Mutations in a minibinder against a gammaproteobacterial MOSC domain-containing protein

Target sequence: MPTHVSRLFAWLNVWRADELQGRLIDIFVAPQAGAAMRRVTSADCIAGAGLDGDRYALGRGHWIKTDGCEVTLVAREDLERATRRGGQSFAEGEHRRNLVIEGIPLDALRRRRVRIGEVLFEFHRLRPPCGYLDRLLQPGAGKALGRGAGVGLRVLEAGRIRVGDPVQVLQPDGASGETPDQR

Starting binder sequence: GLEGLSKAEQIEAVWAQYKPLRRRAFAELMRLLAELFRAYRESAADGSMSPEEIAAEMEKYWQKIDRVLDEMERIAKEEYRKLEKIYKQP

A model of the two together, with the target as the first chain:
Amino acid sequence: MPTHVSRLFAWLNVWRADELQGRLIDIFVAPQAGAAMRRVTSADCIAGAGLDGDRYALGRGHWIKTDGCEVTLVAREDLERATRRGGQSFAEGEHRRNLVIEGIPLDALRRRRVRIGEVLFEFHRLRPPCGYLDRLLQPGAGKALGRGAGVGLRVLEAGRIRVGDPVQVLQPDGASGETPDQR
Amino acid sequence: GLEGLSKAEQIEAVWAQYKPLRRRAFAELMRLLAELFRAYRESAADGSMSPEEIAAEMEKYWQKIDRVLDEMERIAKEEYRKLEKIYKQP
């Protein structure tokens, strides 16, 4: 039988619904590695590939096959914090991520499935900032992003996403009243 | 009418329905936790209560907290069921 305290913590870790519901506010694609990110209002999501018209889905570069990441995502709040810390604007895709969402902290996505509009994604891994950003933007740009540099996702159920779509982090099966293994 | 609502619009309508219920329940949980911690400090400072008596007093507050957690669970399950139904539409 769960104790009072263990029940409370299981609910606090799961029951933050306002942090599990947000919106898609920007979509960016690039046709090849190194190309400028281009803002789009919608995109087709292809299971096993990523966003149609994007460098990952087009298979340009052998790193895509070993990475296993199909779509990348960052939170607007993290970009704003990085701008405050380092002065760098990220408004035009300088972050080099496909999706910008608001209202959900990236840590809430860990080990979860995420629905954006009608498309289902699953969390793949955290994406740390790299030295590439520092060379493109300014020294310290990657450090300013820190843990907010983004996450990688895989497409589980294909479909089309649109700017303005709701974003819902899904709870694990059986999560209501249950906790992950806490041994 | 509800004719022509996209799945996205239907999802947002469900969110709008449950958000105030979730926020009220969470606020009540936070209030009760504060009461529990205050009651514990007062009981511990009293000096006349045994550990068993303190635990029994805290149980009264835990029972109120459990009732709020039950309500939070009910709200979450109901919202989830409505969302799942929307996602499963053809």

All structures and effects on binding described here are computed predictions, not laboratory measurements.

1. In the M72H/Y87E variant, predicted recognition of the target is intact. H72 keeps methionine's contact with target W15 and adds a hydrogen bond to target W11. E87 forms a salt bridge with target R115 but sits near target E157, so attraction and repulsion may cancel. The pose also shifts, and the starting design remains the current lead.

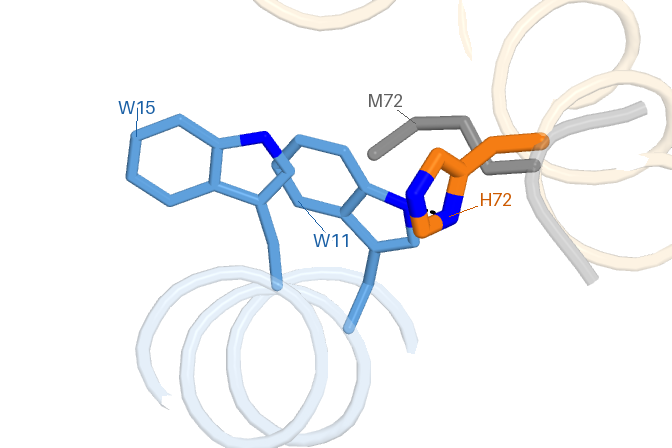
M72H beside target W11 and W15, with the old side chain gray, the new one orange and target residues blue. Dashes in these pictures mark polar contacts in a single prediction; the text goes by what most predictions agree on, which may be fewer bonds.

2. The way I see it, R22S/W62Y is a loss for predicted binding. In the current lead, R22 on helix 1 reaches target W15, A17, D18 and Q21, while W62 on helix 2 lies against target H4, V5 and L8. Smaller side chains may give up these contacts, but the variant cannot be placed reliably, and neither mutation can be blamed alone.

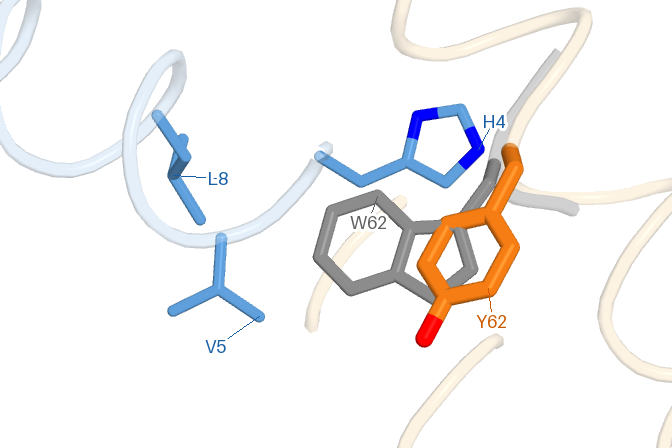
W62Y laid onto the earlier design's pose, with target H4, V5 and L8.

3. The R23K/K77A variant is expected to bind about as strongly as the current lead. Binder position 23 loses its salt bridge to target D18, but binder K19 picks one up, which may compensate. K77 has no steady partner to lose, and A77 only grazes target G177. Neither mutation is kept.

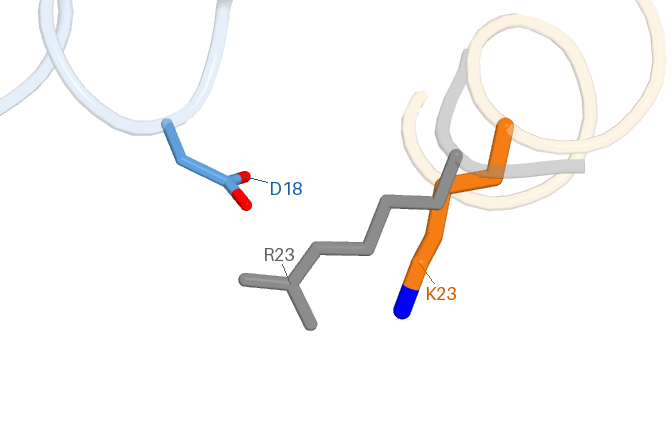
R23K in the binder, shown with target D18.

4. W15F/D66E, compared with the current lead, produces looser predicted binding. Binder W15 rests on target Q21, P166, V167 and Q168, with a hydrogen bond to Q168 that a phenylalanine side chain cannot make. D66 engages target H4 and R7, and glutamate keeps its charge on a longer side chain. With no dependable pose, the cause of the loss stays open.

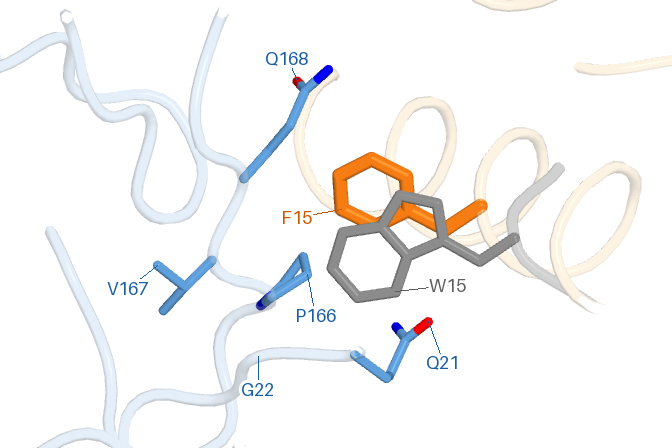
Binder W15F with target Q21, G22, P166, V167 and Q168.

5. Relative to the current lead, D66Q/Y87N makes the modelled interaction neither stronger nor weaker. Q66 loses the salt bridge to target R7 but hydrogen-bonds to both R7 and H4, and N87 still lies against target R115. Neutral polar contacts may be able to stand in for the charge at 66. The lead is unchanged.

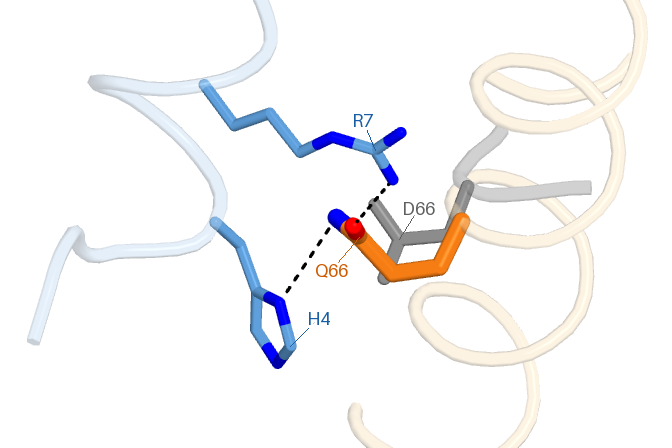
D66Q beside target H4 and R7.

6. In the L21I/Y80R variant, predicted recognition of the target is far better. Y80 on helix 2 has no steady partner, whereas R80 forms a salt bridge with target D18. Position 21 makes no lasting contact either way, so the new charge pair is the likelier cause, though it is not tested alone. Elsewhere, binder M72 gains contact with target W11, and binder W15 loses its hydrogen bond to target Q168. This variant becomes the current lead.

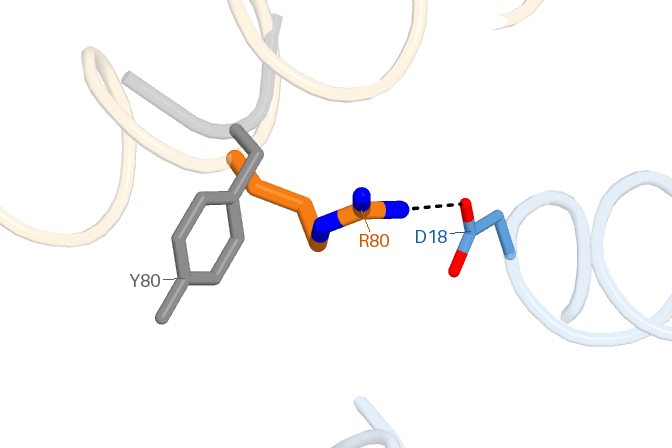
Y80R shown with target D18.

7. As I read it, W15R/Y87F is a loss for predicted binding. Binder position 15 trades packing on target Q21 and P166 for a hydrogen bond to the backbone of target D18. F87 stays on target R115 but lacks tyrosine's contact with G117 and hydrogen bond to Q168. Either mutation could be responsible, and the pair is dropped.

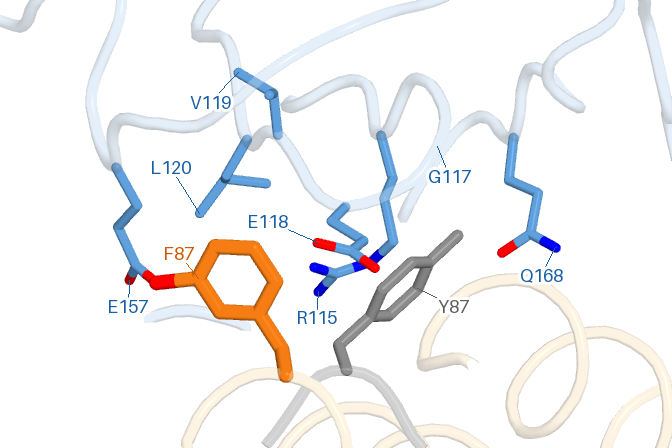
Y87F with target R115, G117, Q168 and nearby residues.

8. The E12D/W15R variant is predicted to bind about as strongly as the current lead. E12 only brushes target R23 and G164, while D12 forms a salt bridge with that arginine. Binder R15 leaves target P166 but touches Q21 and hydrogen-bonds to the target backbone at D18 and L20. Binder R22 also pairs with target D18. These polar gains may offset the missing ring, but the lead stays.

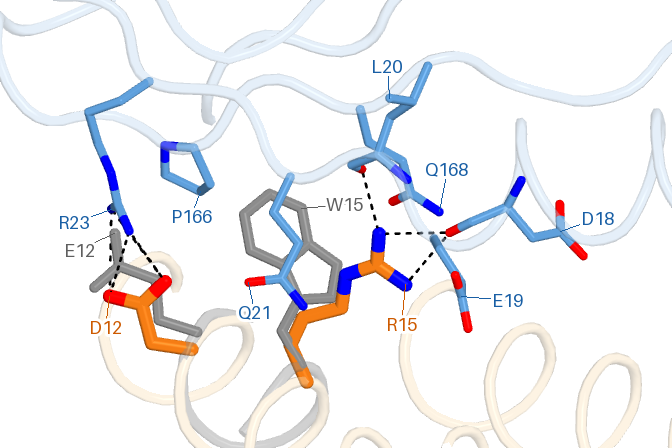
E12D/W15R with target D18, L20, Q21, R23 and P166.

9. D66E/L69W, compared with the current lead, produces far looser predicted binding. L69 fits against target R7 and L8, next to where D66 holds target H4 and R7. A bulky tryptophan could crowd this patch, but the variant has no reliable pose to confirm that or to separate the mutations.

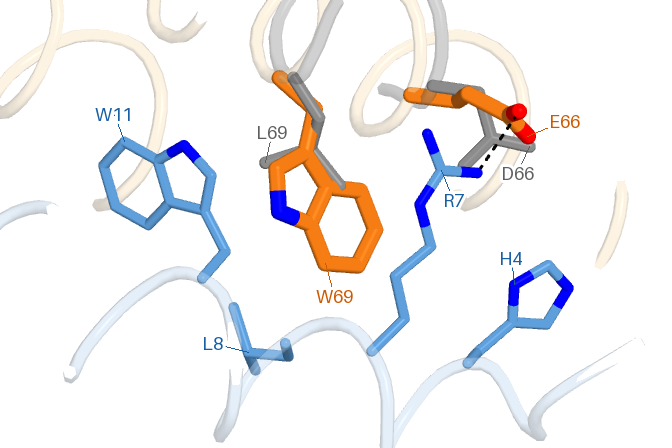
D66E/L69W with target H4, R7, L8 and W11.

10. Relative to the current lead, W15R alone makes the modelled interaction weaker. The arginine hydrogen-bonds to the target backbone at D18, E19 and L20 and still touches Q21, but it leaves target P166. Those bonds apparently do not repay the loss of a broad ring against proline. The result also suggests that E12D compensates in variant 8.

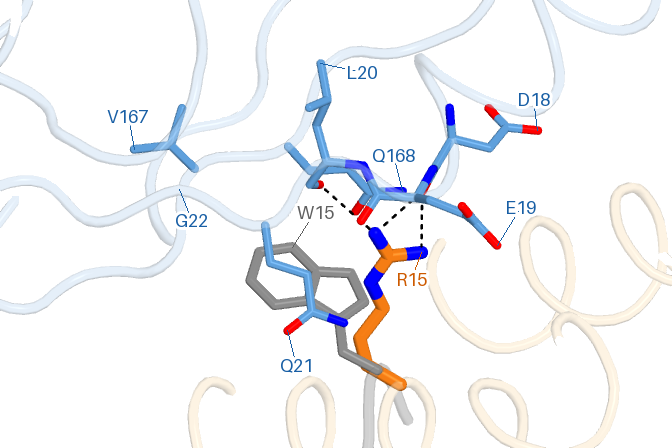
Binder W15R with target D18, E19, L20 and Q21.

11. In the D66E variant, predicted recognition of the target is better. E66 keeps the hydrogen bond to target H4 and the salt bridge to target R7, and it now also packs against H4, plausibly through its extra methylene. Binder E73 gains a salt bridge to R7 too. D66E joins the current lead, and its success alone points toward W15F and L69W as the liabilities in variants 4 and 9.

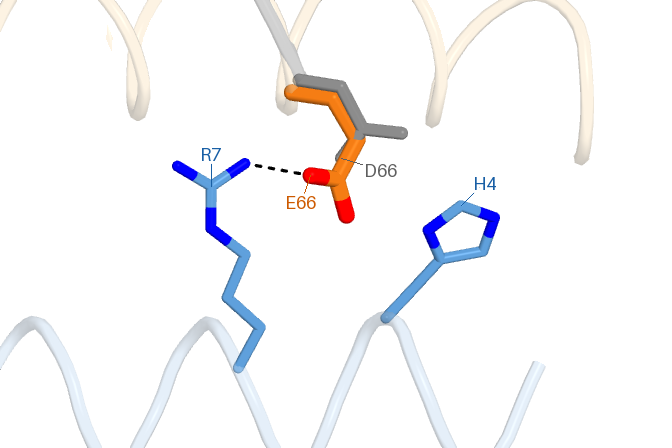
D66E beside target H4 and R7.

12. To my eye, D70T/E84D is a large loss for predicted binding. Neutral T70 gives up the salt bridge to target R7, and D84, though still acidic, seems too short to keep the one to target R115. Binder R22 and M72 lose contacts as well. The cost cannot be divided between the mutations, and neither is kept.

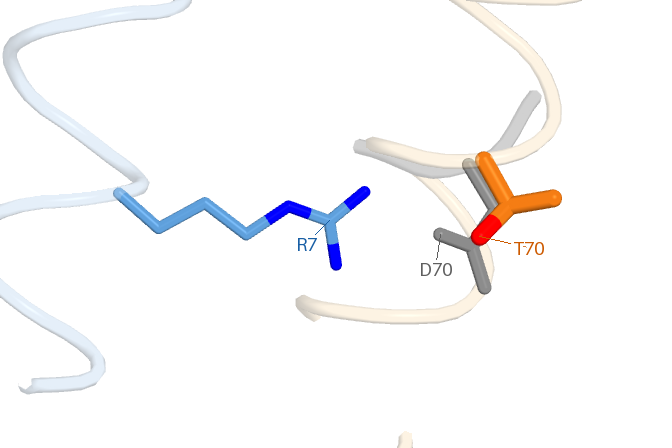
D70T shown with target R7.

13. The A25V/Y87F variant is expected to bind more strongly than the current lead. A25 hardly reaches target W15, whereas the larger valine settles against it. F87 gives up target G117 and the hydrogen bond to Q168, and lies across target R115, E118, V119 and L120. Binder F26 also gains contact with target W15, and binder I11 with target Q168. Better nonpolar packing at either site could explain the gain, and both mutations are carried forward.

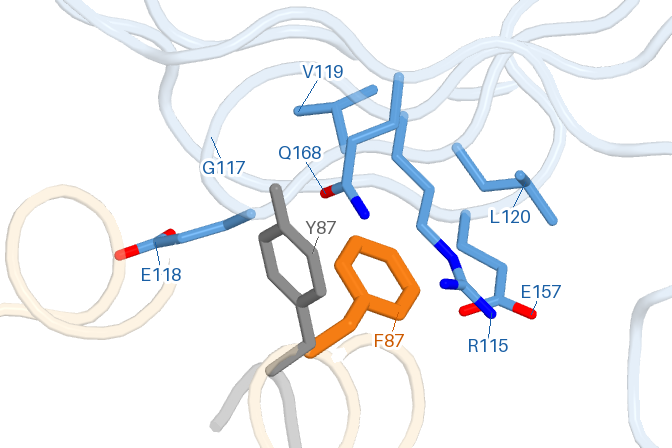
Y87F with target R115, E118, V119, L120 and nearby residues.

14. D70L/F87H, compared with the current lead, produces far looser predicted binding. L70 cannot form the salt bridge with target R7 and only skims target W11. H87 keeps target R115 and hydrogen-bonds to Q168, but leaves E118, V119 and L120. Binder E66 also loses its hydrogen bond to target H4. Lost charge pairing and lost packing may both contribute.

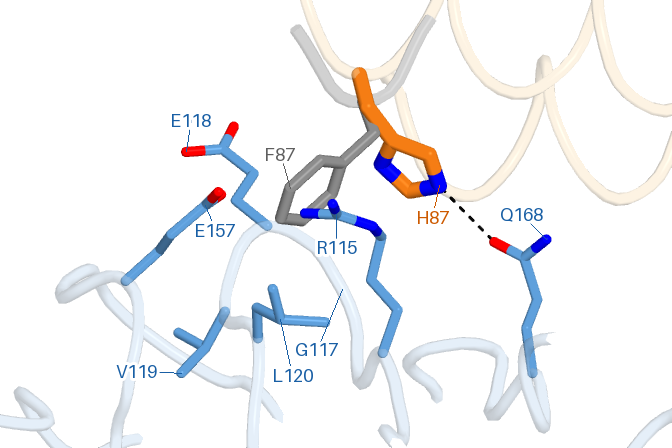
F87H with target R115, E118, V119, L120 and Q168.

15. Relative to the current lead, L83N/F87I makes the modelled interaction much weaker. Position 83 remains in marginal contact with target R115 and Q168, while I87 retains only R115. Binder A8 and I11 also come off target P166. A branched side chain may cover this strand surface less well than a flat ring, although asparagine at 83 could also unsettle helix 2.

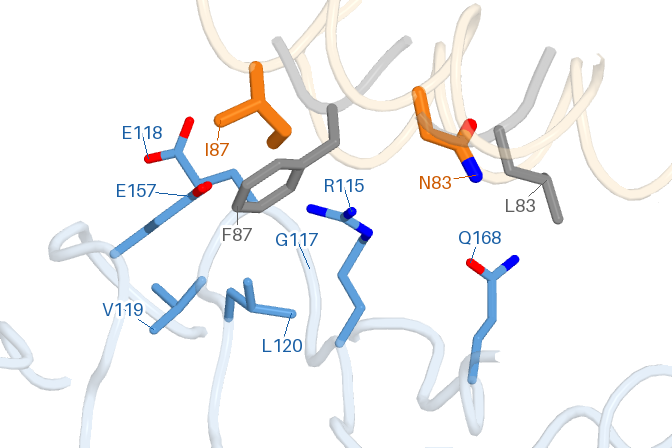
L83N/F87I with target R115, E118, V119, L120 and Q168.

16. In the E73M variant, predicted recognition of the target is far poorer. Methionine still rests on target W11 and adds contacts with target G177 and E178, but the salt bridge to target R7 is gone. On helix 1, binder I11, R22 and V25 lose contacts too. Since this mutation comes alone, it suggests that the charge at 73 matters more than extra nonpolar contact.

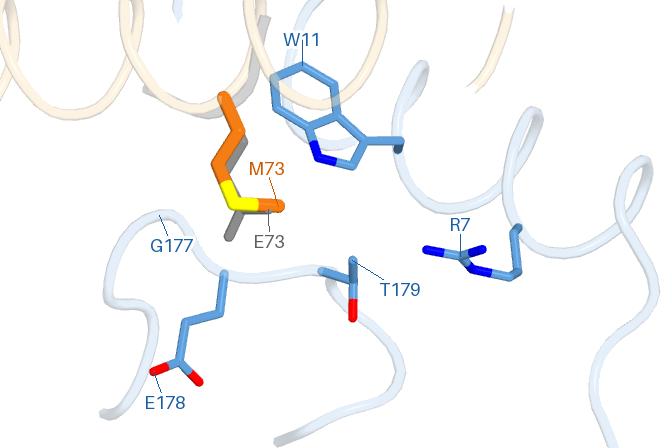
E73M with target R7, W11, G177, E178 and T179.

17. The way I see it, E66D/R80K is a large loss for predicted binding. D66 keeps its polar links to target H4 and R7 but no longer packs against H4, undoing variant 11. K80 is still positive yet fails to hold target D18, perhaps because lysine lacks arginine's reach and forked hydrogen-bonding head. Both mutations may share the cost.

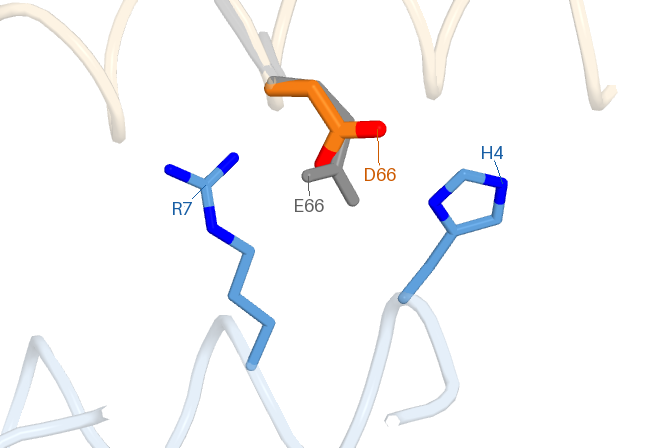
E66D beside target H4 and R7.

18. The W15N variant is predicted to bind far less strongly than the current lead. Binder W15 covers target Q21 and P166, a surface that small, polar asparagine is unlikely to span. No trustworthy pose emerges, so this is an inference, but it agrees with the loss from W15R alone.

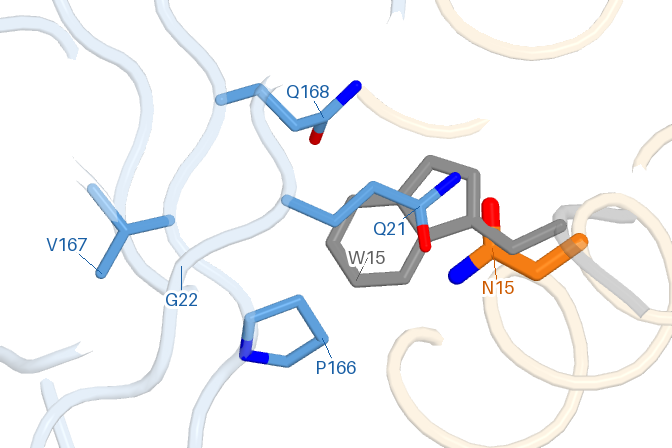
Binder W15N laid onto the earlier design's pose, with target Q21, G22, P166, V167 and Q168.

The best design overall is variant 13, which carries L21I/A25V/D66E/Y80R/Y87F. It is predicted to bind far better than the starting design, and its interface is modelled with confidence.

Final binder sequence: GLEGLSKAEQIEAVWAQYKPIRRRVFAELMRLLAELFRAYRESAADGSMSPEEIAAEMEKYWQKIERVLDEMERIAKEERRKLEKIFKQP

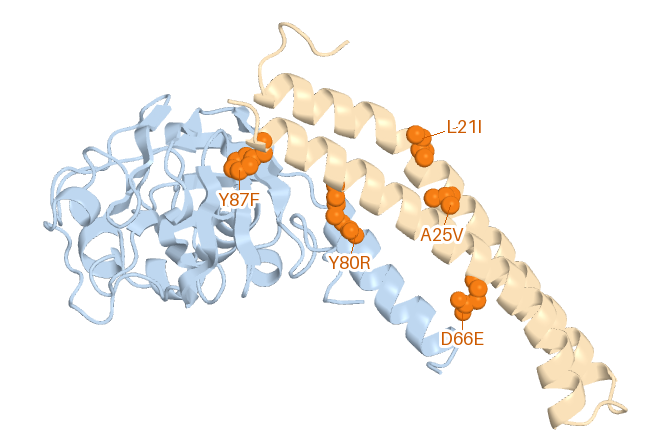
The final complex, with the target pale blue, the binder pale orange and side chains that differ from the start as orange spheres.

The predictions favor a binder that surrounds target R7 with acids: glutamate rather than aspartate at 66, together with D70 and E73. Beside these, they favor nonpolar cover for the target's N-terminal helical face. Binder L29, L33, W62 and L69 meet target L8, binder M72 and A76 meet target W11 and W15, and binder V25 and F26 add to the packing on target W15. Binder E59, W62 and E66 hold target H4. The target's acids pair with binder arginines, D18 with R80 and E19 with R22.

On the target's strands, the predictions favor aromatic side chains: tryptophan at binder 15 over target P166, supported by binder A8 and I11, and phenylalanine at 87 across target R115 and E118 to L120, with binder E84 alongside. Single mutations support binder W15, E66 and E73, while the other preferences rest on paired mutations or modelled contacts alone.

The predictions argue against replacing binder W15 or removing the charge at 73. Less certainly, they disfavor a neutral residue at 70, a bulky ring at 69, lysine at 80, histidine or isoleucine at 87, and smaller side chains at 22, 62 or 84. They favor keeping the existing charge pairs and aromatic packing while making small adjustments to reach and fit.